# Fitting a minibinder to general stress protein 26

A tryptophan closes a short, greasy helix in general stress protein 26 from Micromonospora, our target. We follow an 89-residue minibinder through a series of mutations. All structures and outcomes here come from a model: they are plausible, but nobody has measured them.

Target sequence: MSSDRPRSDDVRRRVTELVRAARTCVLTTFGLDGRLVGRPMLLQQAEFDGDLWFFAYADSTKVRQIRVNPEVNAAFPDHGNQAWVSLSGTAQEAYDPERARRLWSPPLWIWFPDGPATSGLTLLRVRVSSAVHWDAPGGSRLDLLDPARGKVPERPPRPARNREVRF

Starting binder: MEKFEKIDPDIVKGKEGELIDEFSVTTPEGLRIIYILLEKMEDYPVLVILLYINGEFISEAVLKISKDASEEERKEFIEESKLLASFDF

Predicted complex (target, then binder):
Amino acid sequence: MSSDRPRSDDVRRRVTELVRAARTCVLTTFGLDGRLVGRPMLLQQAEFDGDLWFFAYADSTKVRQIRVNPEVNAAFPDHGNQAWVSLSGTAQEAYDPERARRLWSPPLWIWFPDGPATSGLTLLRVRVSSAVHWDAPGGSRLDLLDPARGKVPERPPRPARNREVRF
Amino acid sequence: MEKFEKIDPDIVKGKEGELIDEFSVTTPEGLRIIYILLEKMEDYPVLVILLYINGEFISEAVLKISKDASEEERKEFIEESKLLASFDF
């Protein structure tokens, strides 16, 4: 029972490190035809606290898809360290002018010419319910033939129950 | 972070510059963003960003790039801008 608490903190710390290092992900949503659709997305916050934040245009295809089915996955690869994180959760539009200003950074003017007040801009909040990570043993030789077998990855929780894993 | 600054587009309006590069993003939803990189706009390069939705001009922004930036830093800024334009928003 309580023996998993220190391990949960270690997993949370490792997931945070991996997400911070990558910052970019493939965000996968459900299309209206039931197919999974992915696209490259830029994570807006420096630290992972159980939520992922993304700027987006509100009338984009991914936002319309999330309105119909909020289940998403965010995959963060780290090729240089043979490490990967898969985060599952639910996405929602959560635009807030103060948060948009806090999350704003100057390179985003490339996409949003009026800054955080750009017409059609929104924020997507992904509330992460579970995480799975794979990585090689720290700093030692890696088993590159089958990295997943070199580590015992946790299975994702069953989506129908929507059990939340705290981060 | 101090490599560029958003400036009032009127500062460069009607002035001549050298076109260095131009690229755009267009989506099926009708979003179009045009990026124009100009040199020699008042002793500094600028990136002009034009936003269109469903063929209608919506807004523009102008980013001033530091004239103290090295040639390699300017090249990196251009490549980073193109990379950022490849993300889905």

The starting binder, our first running best, has no reliably predicted pose. Mutated residues belong to the binder, and the partners they touch belong to the target.

## Leu51→Lys

Problem: Leu51 sits on the binder's fourth strand, with no dependable contacts. Does Leu51→Lys weaken predicted binding?

Solution: No, it greatly strengthens it and becomes the running best. A pose emerges with Lys51 against Ile110 and Trp111. Lysine's long stem may cover these greasy residues while its charge stays near water.

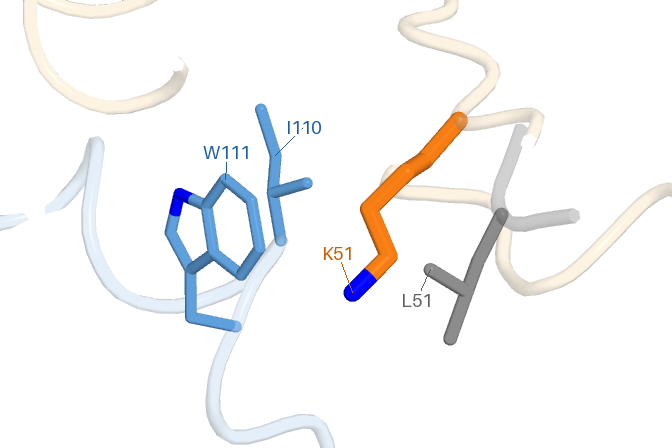
Leu51→Lys by Ile110 and Trp111, the old binder overlaid on the new pose, with the old side chain gray, the new orange and target residues blue. These views use one predicted model apiece and draw its polar contacts as dashes; the text goes by what most predictions agree on, which may be fewer bonds.

## Phe89→Val

Problem: The terminal Phe89 nestles among Phe55, Tyr57, Leu108, Trp111 and Phe112. With Phe89→Val, is binding tightened or loosened?

Solution: Loosened, the model suggests. Valine keeps the backbone hydrogen bonds to Tyr57 and Lys62 but loses Phe55 and Leu108, probably underfilling this aromatic pocket.

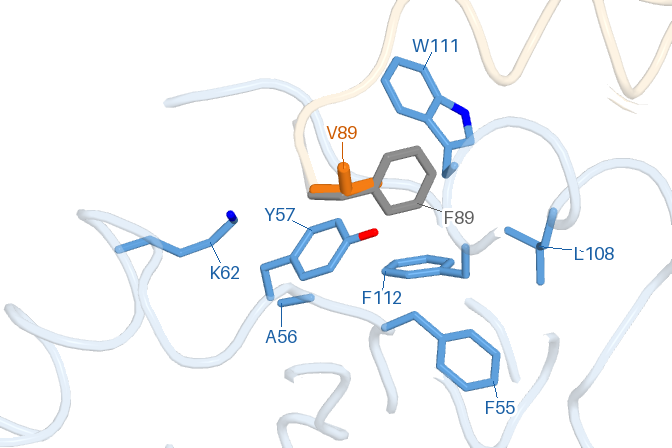
Phe89→Val amid Phe55, Tyr57, Leu108, Trp111 and Phe112.

## Ala61→Phe

Problem: Ala61, on the fifth strand, touches Trp109 and Ile110. Is the Ala61→Phe variant worse at binding than the running best?

Solution: Yes, it is predicted to be worse. The ring keeps both partners, and contacts even appear elsewhere. These don't explain the decline, though crowding might.

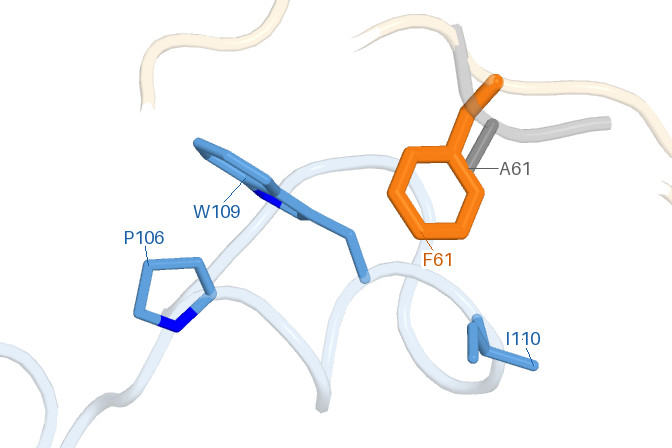
Ala61→Phe near Pro106, Trp109 and Ile110.

## Ala85→Lys + Asp88→Asn

Problem: Helical Ala85 grazes Trp111. In the tail, Asp88 touches Arg39, pairs backbones with Pro40 and forms a salt bridge with Lys62. Should we consider Ala85→Lys + Asp88→Asn a downgrade?

Solution: Yes, a steep predicted downgrade, with no reliable pose left. Losing the salt bridge or wedging lysine beside Trp111 could each be responsible.

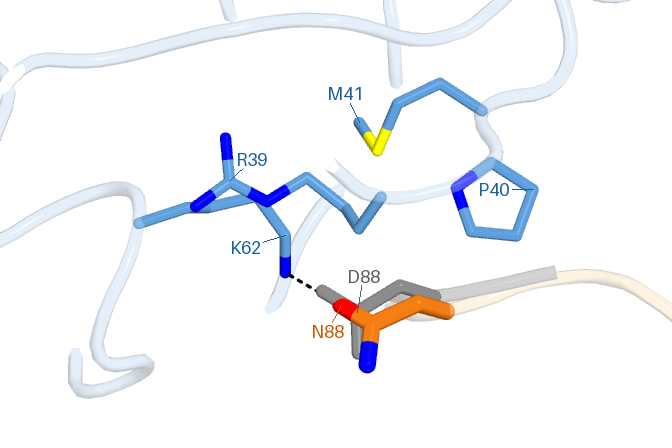
Asp88→Asn with Arg39, Pro40, Met41 and Lys62.

## Lys51→Leu + Phe87→Pro

Problem: Lys51 covers Ile110 and Trp111, while the tail's Phe87 rests on Thr24, Pro40, Met41 and Leu42. Is Lys51→Leu + Phe87→Pro worth synthesizing for tighter binding?

Solution: No, it is expected to bind far worse, and the pose dissolves. Restoring the starting leucine may be enough to do this, although proline could also distort the tail.

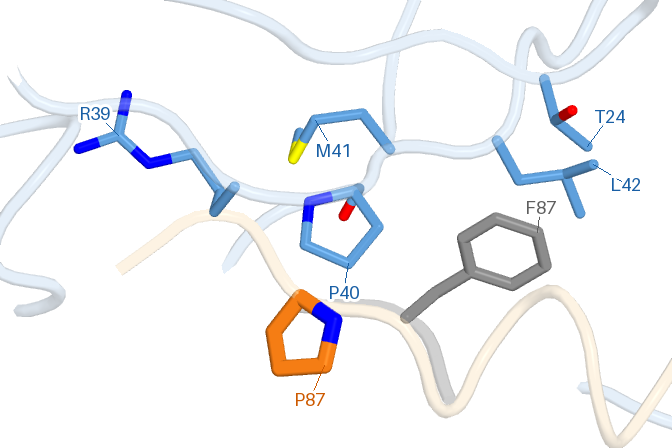
Phe87→Pro overlaid on the earlier pose, near Thr24, Pro40, Met41 and Leu42.

## Ile49→Val

Problem: Ile49, on the fourth strand, leans on Ile110. Does Ile49→Val make this a better binder?

Solution: No, a worse one in the model. Valine still reaches Ile110, but the binder's Ala61 no longer does. One carbon fewer may loosen this cluster.

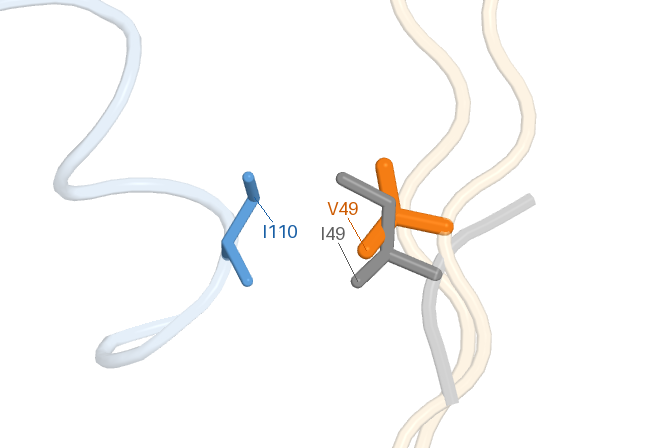
Ile49→Val beside Ile110.

## Lys51→Glu

Problem: Lys51 lies across Ile110 and Trp111. Does Lys51→Glu weaken predicted binding?

Solution: Yes, it does. Glutamate leaves both partners and only brushes Pro113, while the binder's Phe89 loses its hydrogen bond to Tyr57. Charge alone seems insufficient, so lysine's length or positive tip probably matters.

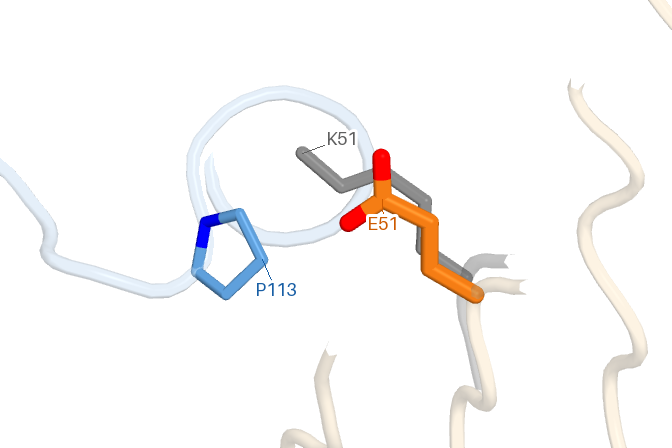
Lys51→Glu near Pro113, with the old binder overlaid on the new pose.

## Phe89→Trp

Problem: Phe89 occupies the pocket lined by Phe55, Tyr57, Leu108, Trp111 and Phe112. With Phe89→Trp, is binding tightened or loosened?

Solution: Tightened, by the look of the prediction, giving a new running best. Tryptophan keeps every partner and adds Leu42, probably filling the pocket more fully. The binder's Lys51 also gains a hydrogen bond to Ile110's backbone.

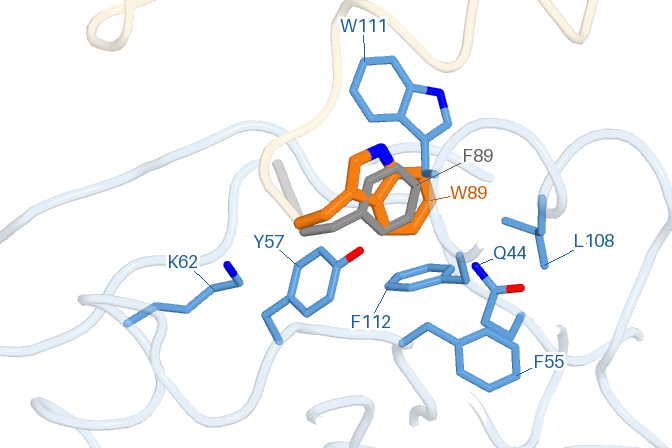
Phe89→Trp amid Phe55, Tyr57, Leu108, Trp111 and Phe112.

## Phe77→Val + Phe87→Ile

Problem: Helical Phe77 meets Pro106 and Pro107, and Phe87 meets Thr24, Pro40, Met41 and Leu42. Is Phe77→Val + Phe87→Ile worse at binding than the running best?

Solution: No, it is predicted to be better, and both mutations carry forward. Val77 gives up Pro106 and Ile87 gives up Thr24, but the binder's Asp88 gains a backbone hydrogen bond to Lys62. Smaller side chains may let the binder settle, though neither mutation can be credited alone.

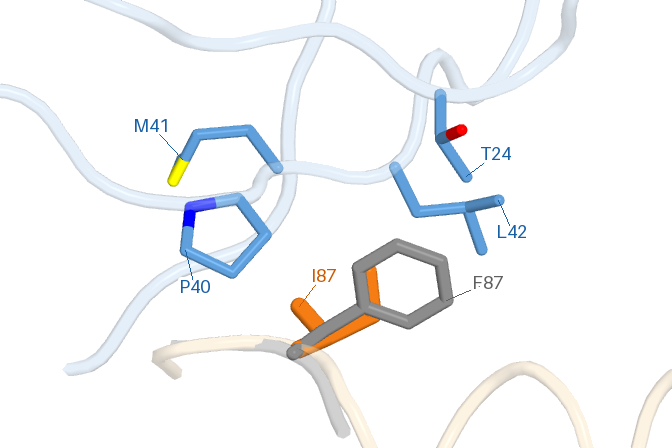
Phe87→Ile by Thr24, Pro40, Met41 and Leu42.

## Glu60→Asp + Glu80→Trp

Problem: Glu60, on the fifth strand, skims Ile110. Helical Glu80 forms a salt bridge with Arg23, hydrogen-bonds to Ser105 and touches Pro107. Would Glu60→Asp + Glu80→Trp count as a downgrade?

Solution: Yes, a large computed downgrade. Asp60 holds no steady contact, and Trp80 lies against Arg23, Leu42 and Pro107 without either polar bond. Contacts around Ile110 and Trp111 also reshuffle. The lost bonds are likely culprits, but the two mutations aren't separated.

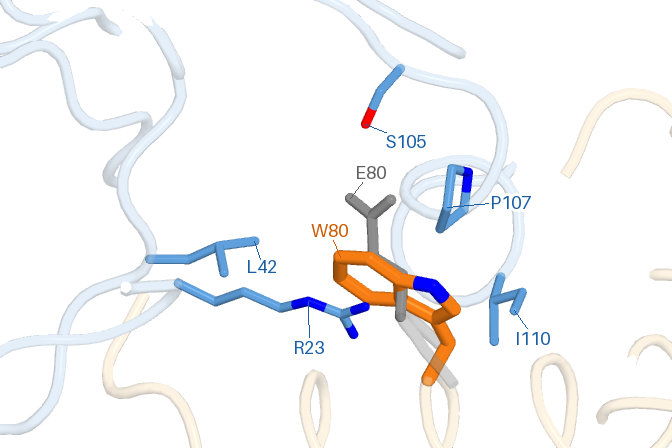
Glu80→Trp near Arg23, Leu42, Ser105 and Pro107.

## Leu50→Lys

Problem: Leu50, on the fourth strand, makes no lasting target contact. Is Leu50→Lys worth synthesizing for tighter binding?

Solution: No, it is predicted to bind worse. Lysine makes no lasting contact either, so the interface offers no explanation. Perhaps leucine supports the binder's own fold.

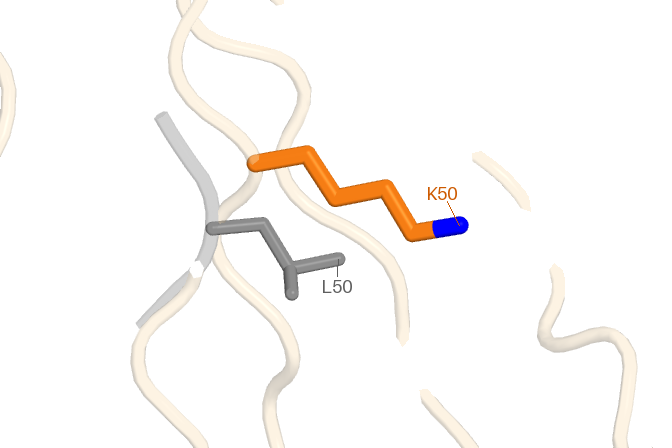
Leu50→Lys, with no target residue close enough to draw.

## Ile49→Val in a changed background

Problem: Ile49 still touches Ile110, now in a binder carrying Val77, Ile87 and Trp89. Does Ile49→Val make this a better binder?

Solution: No, a far worse one by prediction. Valine again keeps its partner, so the contacts don't account for the size of the drop.

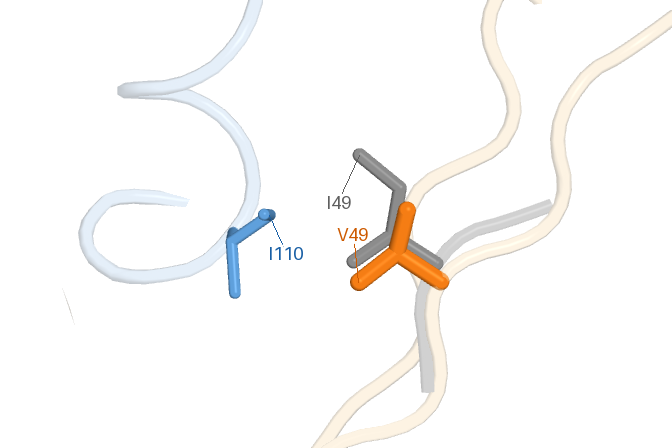
Ile49→Val next to Ile110.

## Ser59→Tyr

Problem: Ser59, on the fifth strand, just reaches Ile110. Does Ser59→Tyr weaken predicted binding?

Solution: Yes, sharply. Tyrosine finds no steady partner. The binder's Lys6 gains a hydrogen bond to Trp109's backbone, but its Arg32 and Lys51 lose Trp111, suggesting the ring displaces the sheet.

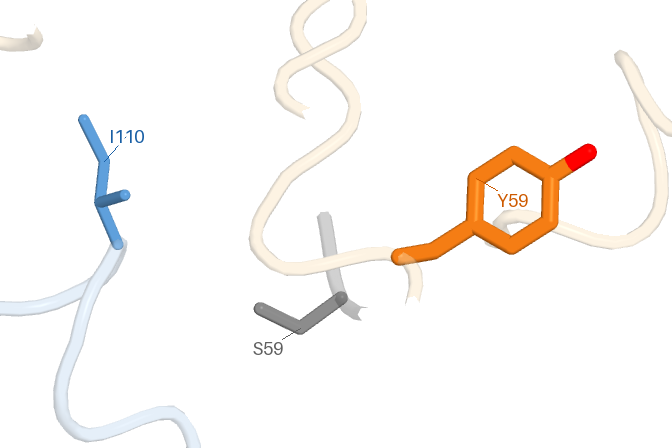
Ser59→Tyr near Ile110.

## Leu63→Tyr

Problem: Leu63, further along that strand, rests on Pro106. With Leu63→Tyr, is binding tightened or loosened?

Solution: Much loosened, according to the model. Tyrosine keeps Pro106, hydrogen-bonds to its backbone and reaches Trp109. These gains leave the decline unexplained, although the ring may fit awkwardly.

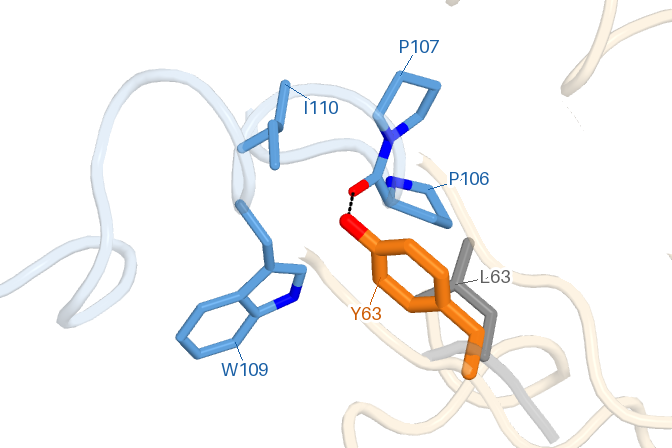
Leu63→Tyr by Pro106, Pro107, Trp109 and Ile110.

## Phe4→Tyr

Problem: Phe4, on the first strand, presses against Pro106. Is the Phe4→Tyr variant worse at binding than the running best?

Solution: Yes, its predicted binding is worse. Tyrosine merely grazes Pro106, Pro107 and Ile110, perhaps because its hydroxyl suits this nonpolar patch poorly.

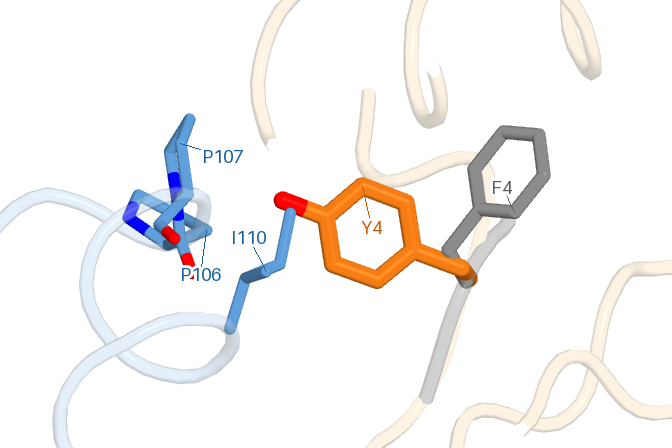
Phe4→Tyr near Pro106, Pro107 and Ile110, with the old binder overlaid on the new pose.

## Leu84→Met

Problem: Helical Leu84 sits among Leu42, Pro107, Leu108 and Trp111. Should we consider Leu84→Met a downgrade?

Solution: No, it is a predicted upgrade and becomes the running best. The partners are unchanged, but flexible, unbranched methionine may fit between them more comfortably.

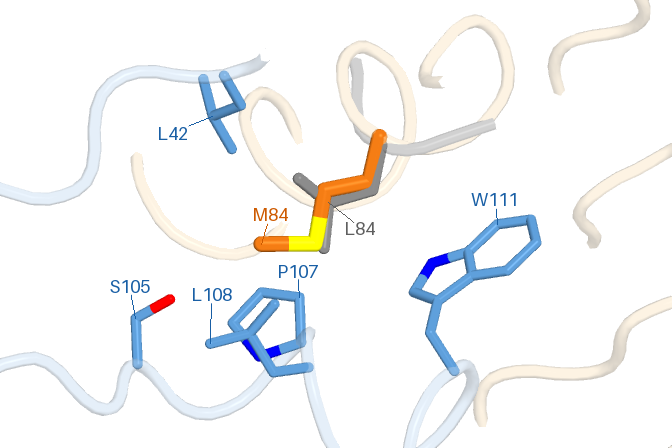
Leu84→Met among Leu42, Pro107, Leu108 and Trp111.

## What this target wants

The best design carries Leu51→Lys + Phe77→Val + Leu84→Met + Phe87→Ile + Phe89→Trp. It has a confidently modelled interface and is predicted to bind far better than the start.

Final binder: MEKFEKIDPDIVKGKEGELIDEFSVTTPEGLRIIYILLEKMEDYPVLVILKYINGEFISEAVLKISKDASEEERKEVIEESKLMASIDW

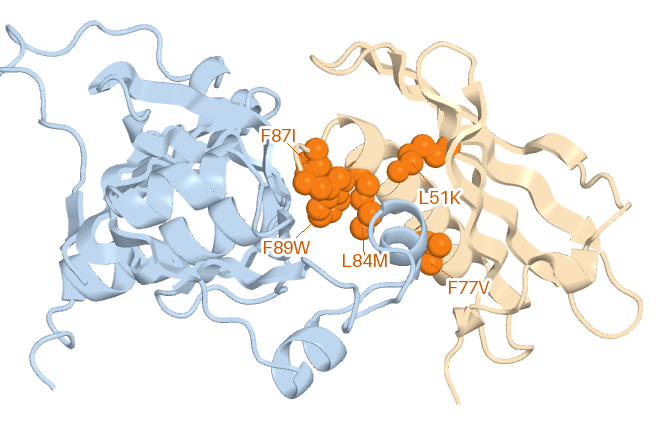
The final complex, target pale blue and binder pale orange, with side chains that differ from the start as orange spheres.

The predictions favor gripping the target's Pro106–Trp111 helix with both sheet and helix. On the binder's sheet, they favor lysine at 51 against target Ile110 and Trp111, greasy Phe4, Ile49 and Leu63, and small residues at 59 and 61. On its helix, they favor flexible methionine at 84, with Glu80 kept opposite target Arg23.

In the binder's tail, they favor tryptophan at 89 for the aromatic pocket and keeping Asp88 opposite target Lys62. Ile87 and Val77 are supported only as a pair.

The changes to avoid, by these predictions, are shrinking binder positions 49 or 89, placing leucine or glutamate at 51, charging 50, and putting tyrosine at 4 or bulky rings at 59, 61 or 63. Extra contacts alone do not promise tighter modelled binding.